The target was a Single Cache domain-containing protein from Burkholderiales.

Target sequence: MNIVTRSMIGFALAAACVVSSWAATKDEAIAQVNTAIAHIKKVGVEQAVKDINGNPEWKVKSMNVIVNDFKGVVLASSLNEKLVGKNTLEAKDPSGKAYVKEFMATATKGEGWVDYQFVNPETKKLEMRSMFVKKGVGFDGYVGVAITKQ

Starting minibinder sequence: MSEEELFEAMKEYIREEFGVKNDKQLENIVNALFDQHFSEPEIEELKEEAESPEEFAELVFEAIESQ

The predicted pose of the binder on its target:
């Protein structure tokens, strides 16, 4: 009676074979930061910011690509462009960490990683995130890419 | 509605939805949520739309979910 049941099981198993490649690695975050910096060099910061904010090409996995100035103002955010223009200098994460000030200090040294807590309203959880920040070229600011810390 | 009433409503919503009990942690989460997810004009828009502090909290989470 029901050969269909076996087919349904096989189909479900094939659907479950999706490799979890949506989580970005640290190497991918570094590469995306360098890609954004190269783009800024090529087209200038004003055009690059428009591209990052509007072009789906910059929505790679869960990586939020940000461009900030050294006053704490958001110039671009690939996953939340509504934040553009916001001054985040005094922002603190759920642990009380002044993580934007730490982004700026790290970028001023050239580049590096900063850990912080992110409020994820979709999952109703606090996430540990890492942002790779790197000092920009041709403008007074920096580029960052945030990933979920593994 | 006062800023304090809106803030307390947000804390109560976070307590329920995130399962967080510590008051200092609730305050930090509410502040971080606004810092990480909303522009100031968006926050002001939600304050003007809401008819109560509880509705404000509902509207905040609806705005996030529609993004």
């Amino acid at each position: 009676m029901n050969i269909v049941t076996r087919s349904m099981i096989g189909f479900a198993l094939a659907a479950a074979c999706v490799v979890s490649s949506w989580a970005a690695t640290k190497d991918e975050a570094i590469a995306q930061v360098n890609t954004a910096i190269a783009h800024i060099k090529k087209v200038g910061v004003e055009q690059a910011v428009k591209d990052i904010n509007g072009n789906p090409e910059w929505k790679v996995k869960s990586m939020n690509v940000i461009v900030n100035d050294f006053k704490g103002v958001v110039l671009a955010s690939s996953l939340n462009e509504k934040l553009v223009g916001k001054n985040t200098l005094e922002a603190k994460d759920p642990s009380g960490k002044a993580y934007v000030k730490e982004f700026m200090a790290t970028a001023t040294k050239g580049e590096g990683w900063v850990d912080y807590q992110f409020v994820n309203p979709e999952t109703k959880k606090l996430e540990m995130r890492s942002m790779f920040v790197k000092k920009g070229v041709g403008f007074d600011g920096y580029v960052g890419v945030a990933i979920t810390k593994q | 509605m006062s800023e304090e009433e809106l803030f307390e409503a947000m804390k109560e919503y976070i307590r329920e939805e995130f399962g967080v009990k510590n008051d200092k942690q609730l305050e930090n989460i509410v502040n971080a949520l606004f810092d990480q997810h909303f522009s100031e004009p968006e926050i002001e828009e939600l304050k003007e739309e809401a008819e109560s502090p509880e509705e404000f909290a509902e509207l905040v989470f609806e705005a996030i979910e529609s993004q």

Every structure and effect reported here came from computational modelling of the interface, not from measurement.

The first variant introduced Q36->N into the starting design, which served as the template. Binder Q36, in helix 2, lay against target F118 and hydrogen-bonded to the backbone of Q117 and V119. The substitution was predicted to impair binding severely. N36 bonded to target Y99 instead, and binder A32 and D35 lost their packing. Asparagine has the same amide as glutamine but is one methylene shorter, so it probably could not reach the target strand.

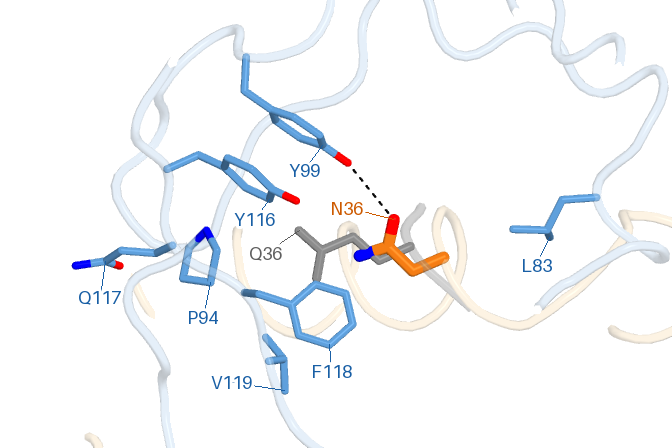
Q36->N is shown near target Y99, Q117, F118 and V119, with the old side chain gray, the new one orange and target residues blue. Each close-up shows one of several predicted models, with close polar atoms joined by dashes; a bond that most other predictions lack is treated as absent in the text.

A32->L + L33->M altered adjacent residues of helix 2, where A32 had rested on target D93 and P94, and L33 on V119. Predicted binding fell sharply. L32 reached additional target residues, Y99, Q117 and V119, and M33 stayed on V119, but binder F18 and I29 both lost contact with that valine. The larger leucine may have crowded them out, although the methionine could also have contributed.

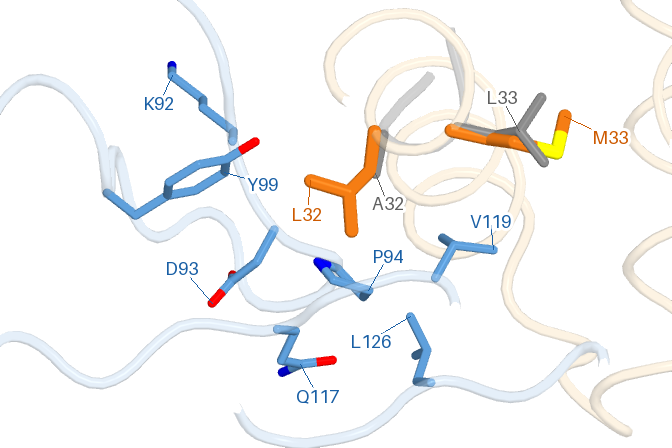
A32->L + L33->M is shown with target D93, P94, Y99, Q117 and V119.

In helix 4, F61->I replaced an aromatic ring that lay against target P121. Predicted binding was essentially unchanged. I61 made no lasting target contact, while binder F18 gained one with P121. The ring seemed dispensable, perhaps because other binder residues also covered the proline. The template kept F61.

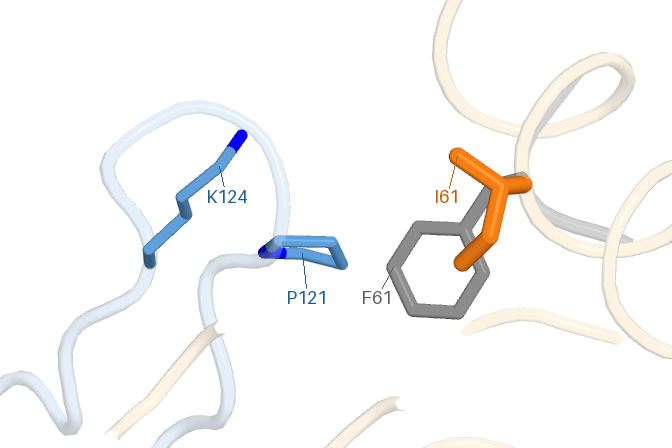
F61->I is shown beside target P121 and K124.

E42->K reversed the charge of a helix 3 residue that lay against target K82 and formed a salt bridge with it. This was predicted to have little effect on binding. K42 had no stable partner on the target, but binder E40 formed a salt bridge with target K86. Either the original ion pair contributed little or the new one compensated for it.

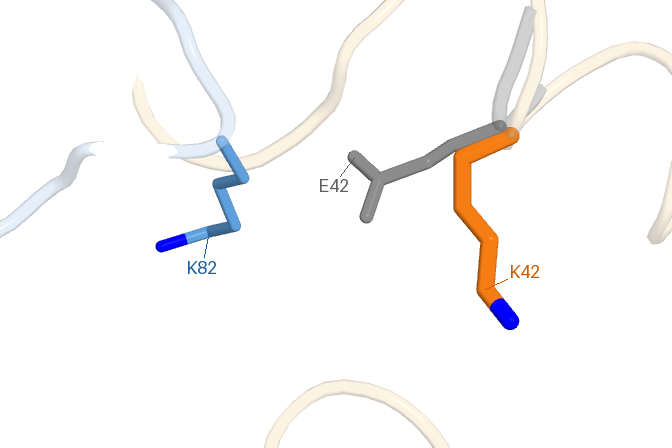
E42->K is shown next to target K82.

A32->E placed an acidic side chain where the binder's alanine had met target D93 and P94. The variant was predicted to bind far more weakly. E32 retained only the P94 contact, and binder Q36 lost its bond to the target Q117 backbone while gaining bonds to N80 and Y99. Added bulk and a negative charge near D93 probably both suited this site poorly.

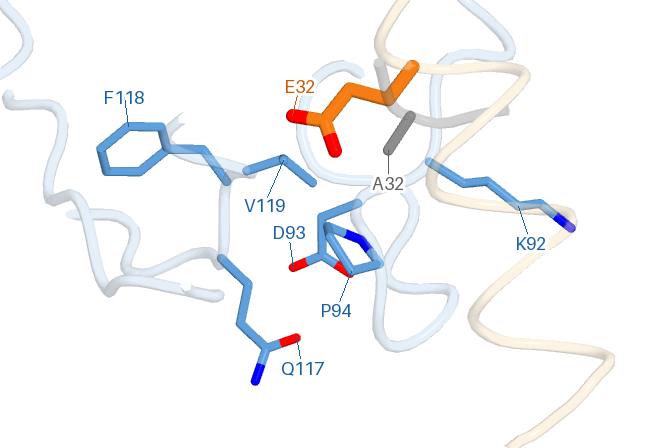
A32->E is shown among target K92, D93, P94 and Q117.

L33->G + F38->Y removed the binder side chain that touched target V119 and added a hydroxyl to a loop residue whose backbone bonded to target K86. A large loss of binding was predicted. Y38 preserved the backbone bond, but G33 only grazed V119, and binder N28 lost its bond to the target P94 backbone. Glycine offers little nonpolar surface and destabilizes helices, making it the likelier cause, though the two effects were not separated.

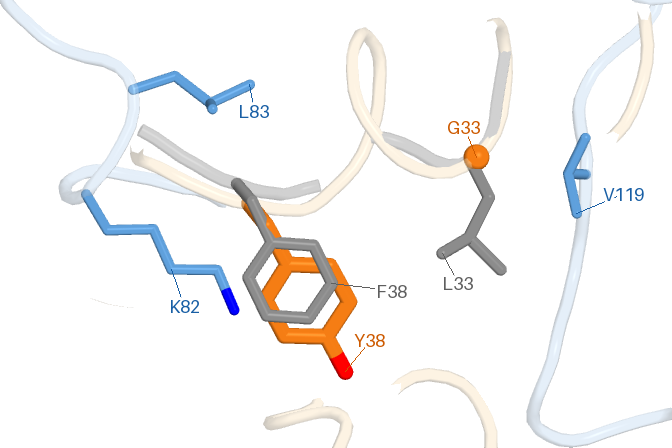
L33->G + F38->Y is shown with target K82, L83 and V119.

Q36->G + I64->F removed the glutamine that engaged target Q117, F118 and V119, and enlarged a helix 4 residue resting on target P121. The pair was predicted to impair binding. The binder shifted, leaving G36 only marginal contacts around target E90 and A91, while F64 lay on V119 and P121. Hydrogen bonds to target P94 and K86 were lost. Removing the glutamine may have freed helix 2 to move, or the new ring may have pushed the binder aside.

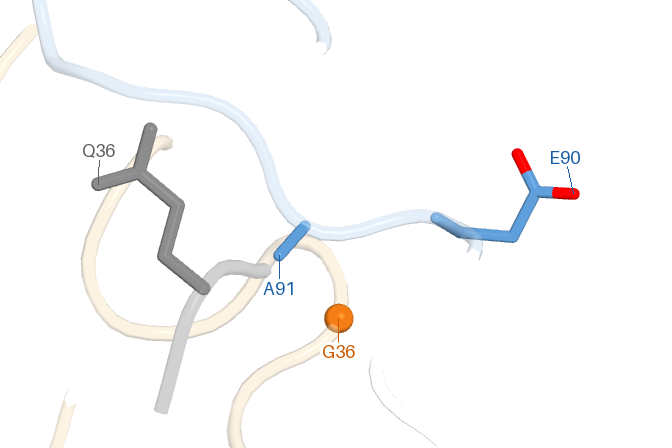
Q36->G is shown near target E90 and A91, with the old binder superimposed on the new pose.

E62->D + E65->K changed two acidic residues in helix 4. E62 had no consistent target contact, and E65 only brushed target K124. Binding was predicted to stay about the same. D62 remained unengaged and K65 brushed target E122, suggesting that both were too peripheral to matter much. The starting design was still the template.

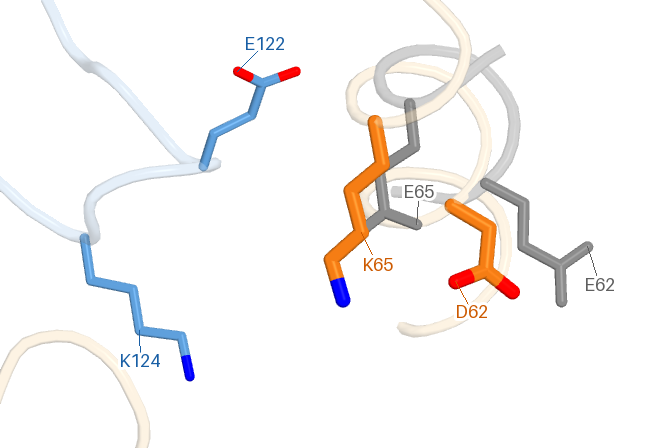
E62->D + E65->K is shown with target E122 and K124.

I29->T put a smaller, more polar residue in helix 2, where isoleucine had touched target P94, V119 and L126. The substitution was predicted to improve binding. T29 kept P94 and V119 but gave up L126, while binder F18 gained packing on target N120 and binder Q36 bonded to target Y99. Threonine retains the branched shape of isoleucine, and its smaller size may have let its neighbors settle more favorably. This variant became the template.

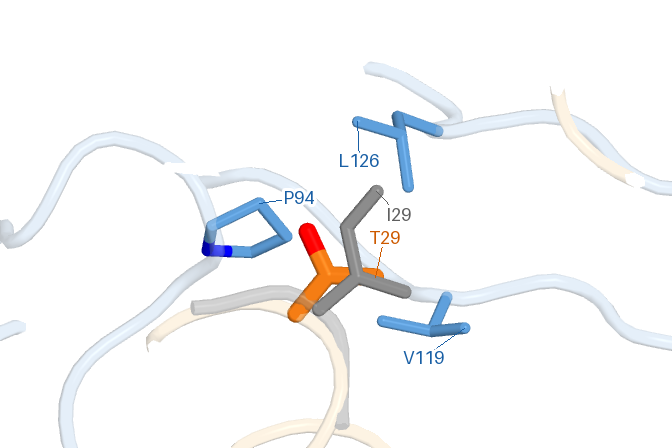
I29->T is shown against target P94, V119 and L126.

On the T29 template, V20->F + Q36->W introduced two aromatic residues. V20, in a binder loop, had skimmed target L126, while Q36 had touched target F118 and bonded to Y99 and the backbone of Q117 and V119. Together they were predicted to impair binding greatly. F20 lay on L126 and W36 on F118, but the glutamine's hydrogen bonds vanished, and binder F18 lost target N120, K125 and L126. The new packing apparently could not repay these losses.

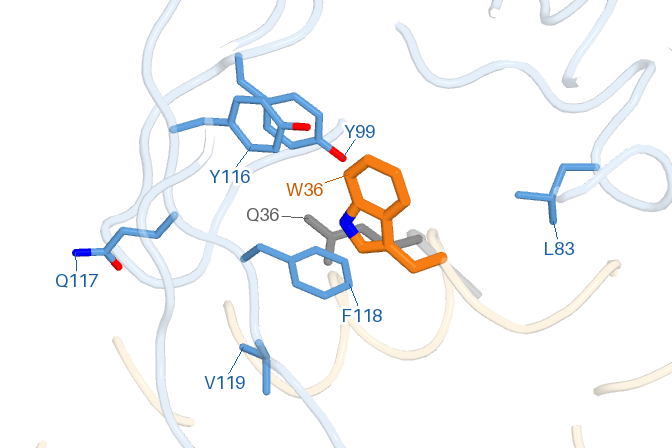
Q36->W is shown with target Y99, Q117, F118 and V119.

A32->D + S39->V replaced the alanine on target D93 and P94, along with a loop serine at the fringe of target K82 and L83. Modelled binding became much weaker. V39 remained marginal, whereas D32 left the alanine's partners and bonded to target Y99. The resemblance to the A32->E result pointed to a poorly tolerated carboxylate near D93, without excluding an effect of the valine.

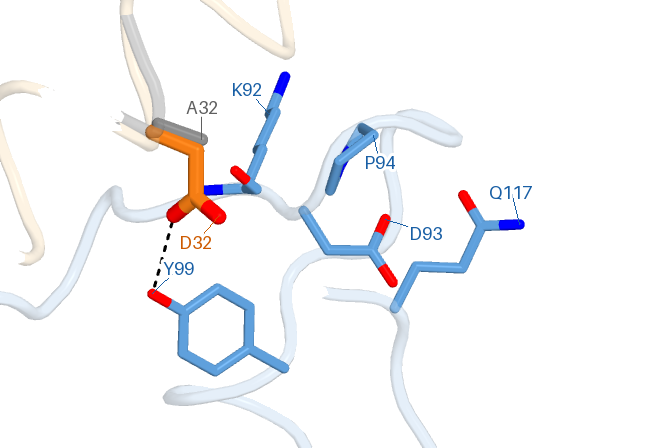
A32->D is shown near target D93, P94 and Y99, with the old binder superimposed on the new pose.

F7->L changed a helix 1 residue that had no persistent contact with the target. No appreciable change in binding was predicted. L7 also stayed out of the interface, and leucine presumably served as an adequate nonpolar replacement within the binder.

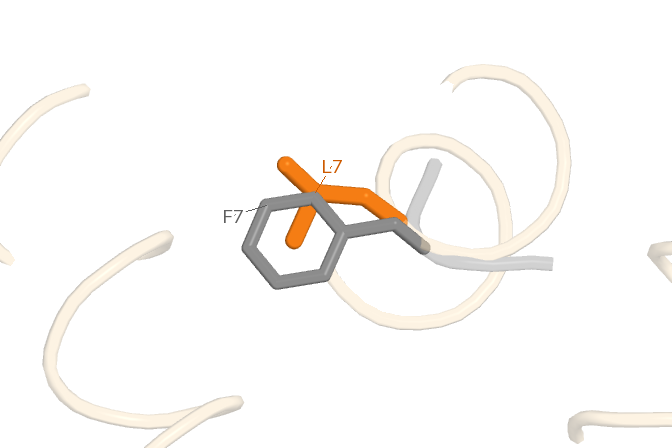
F7->L is shown with no target residue close enough to be drawn.

Also in helix 1, E17->L removed the charge that paired with target K124. The prediction for binding hardly moved. L17 lay against the same lysine, and binder F61 lost contact with target P121. Nonpolar contact with the long hydrocarbon portion of lysine may have offset the missing salt bridge.

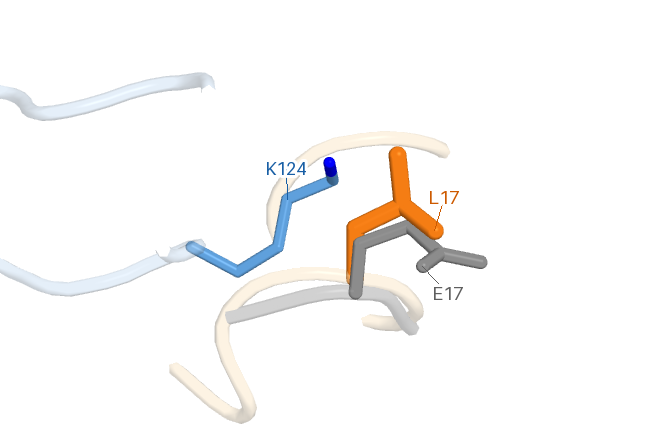
E17->L is shown beside target K124.

L33->R exchanged the leucine on target V119 for a long, positively charged residue. It was predicted to impair binding strongly. R33 reached both V119 and P121, but binder T29 lost V119, F18 lost target N120, and D35 lost its backbone bond to target K86. A charged group was probably difficult to accommodate on this nonpolar patch without disturbing its neighbors.

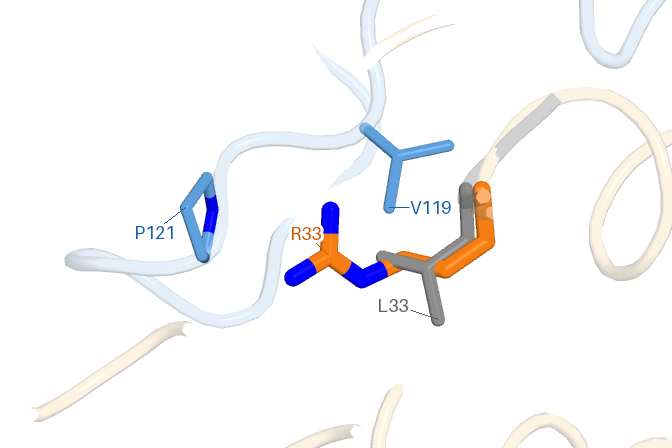
L33->R is shown against target V119 and P121.

E40->L replaced a helix 3 glutamate that formed a salt bridge with target K86 in the template. The substitution was predicted to be neutral for binding. L40 found no regular partner on the target. The ion pair seemed to be worth little, as is common when water competes for surface charges.

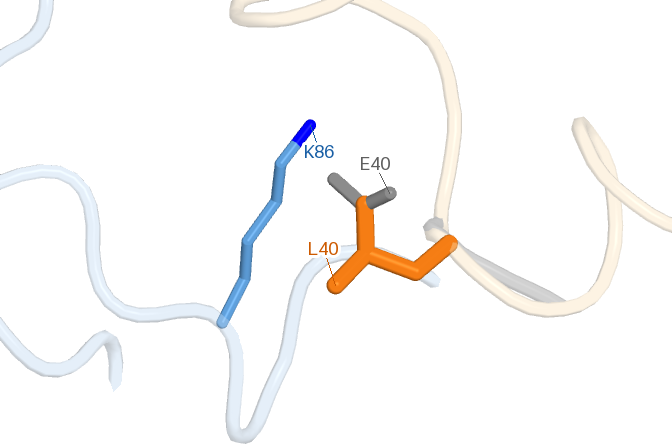
E40->L is shown near target K86.

H37->K + E42->A altered two contacting residues. Binder H37 had lain against target F118 and P121 and bonded to the V119 backbone, while E42 had paired with target K82. The predicted impairment of binding was large. K37 made only glancing contact with target L83 and F118, and A42 was disengaged. Since the earlier template had tolerated E42->K, loss of the histidine's ring and hydrogen bond was the more plausible cause, though it was not tested alone.

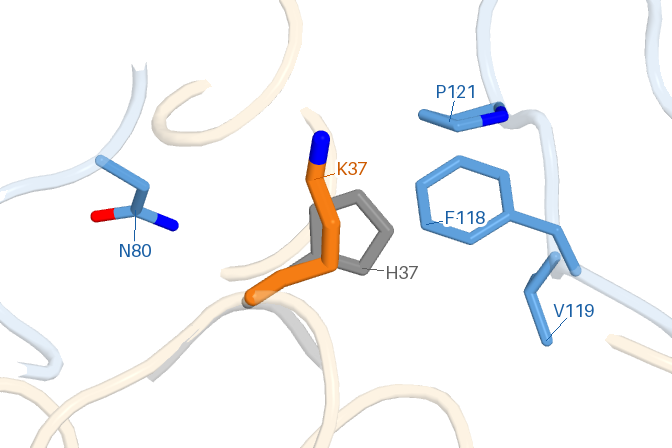
H37->K is shown with target N80, F118, V119 and P121.

F18->Y + I64->A added a hydroxyl to the helix 1 ring that spanned target V119, N120, K124, K125 and L126, and shortened the helix 4 side chain on target P121. This combination was predicted to improve binding. Y18 kept the ring's contacts and added a hydrogen bond to the N120 backbone, while A64 still touched P121. Binder E65 gained packing on P121 and Q67 bonded to target K82, whereas E17 lost its salt bridge and F61 left the proline. The tyrosine's bond offered a reasonable explanation, but the smaller alanine may also have let helix 4 sit differently. Both substitutions were carried forward.

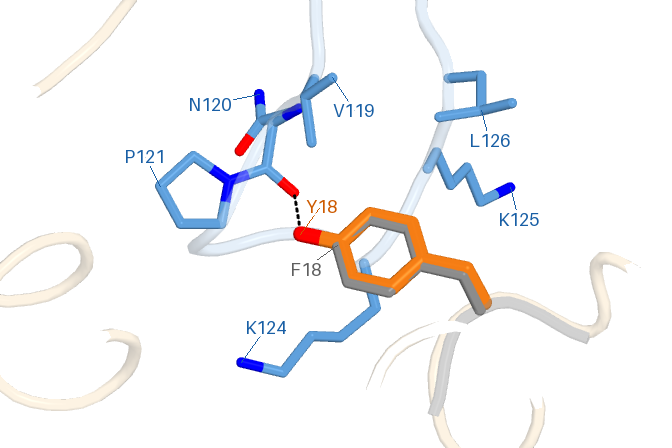
F18->Y is shown among target V119, N120, P121, K124, K125 and L126.

The best design overall carried F18->Y + I29->T + I64->A and was predicted to bind far better than the starting design, with a confidently modelled interface.

Final minibinder sequence: MSEEELFEAMKEYIREEYGVKNDKQLENTVNALFDQHFSEPEIEELKEEAESPEEFAELVFEAAESQ

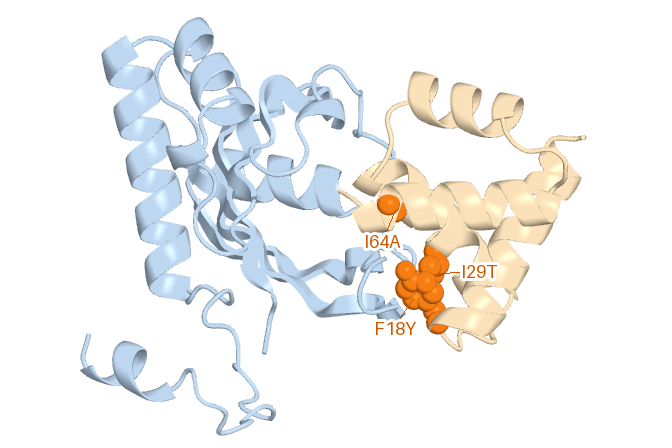
The whole final complex is shown with the target pale blue, the binder pale orange and the side chains that differ from the start as orange spheres.

The predictions favored a binder whose helix 2 engaged both the target strand around Q117 to V119 and the loop at D93 and P94. Glutamine at binder position 36 and histidine at 37 combined packing on target F118 with hydrogen bonds to the strand's backbone. Beside them, the preferred residues were a small alanine at 32, a nonpolar leucine at 33 and a compact threonine at 29. Binder N28 bonded to the target P94 backbone, and the binder backbone at 34, 35 and 38 held target K86. Outside this helix, tyrosine at 18, bonded to the target N120 backbone, and alanine at 64, on target P121, were favored as a pair.

The predictions disfavored an acidic residue at binder position 32, arginine at 33 and a shorter amide at 36. Paired substitutions also cautioned against bulk at 32, glycine at 33, glycine or tryptophan at 36 and lysine at 37. Salt bridges from binder positions 17, 40 and 42 could each be given up with little predicted effect. Close fit and hydrogen bonds to the target backbone thus appeared to matter more than peripheral charge pairs or larger side chains that simply touched more of the target.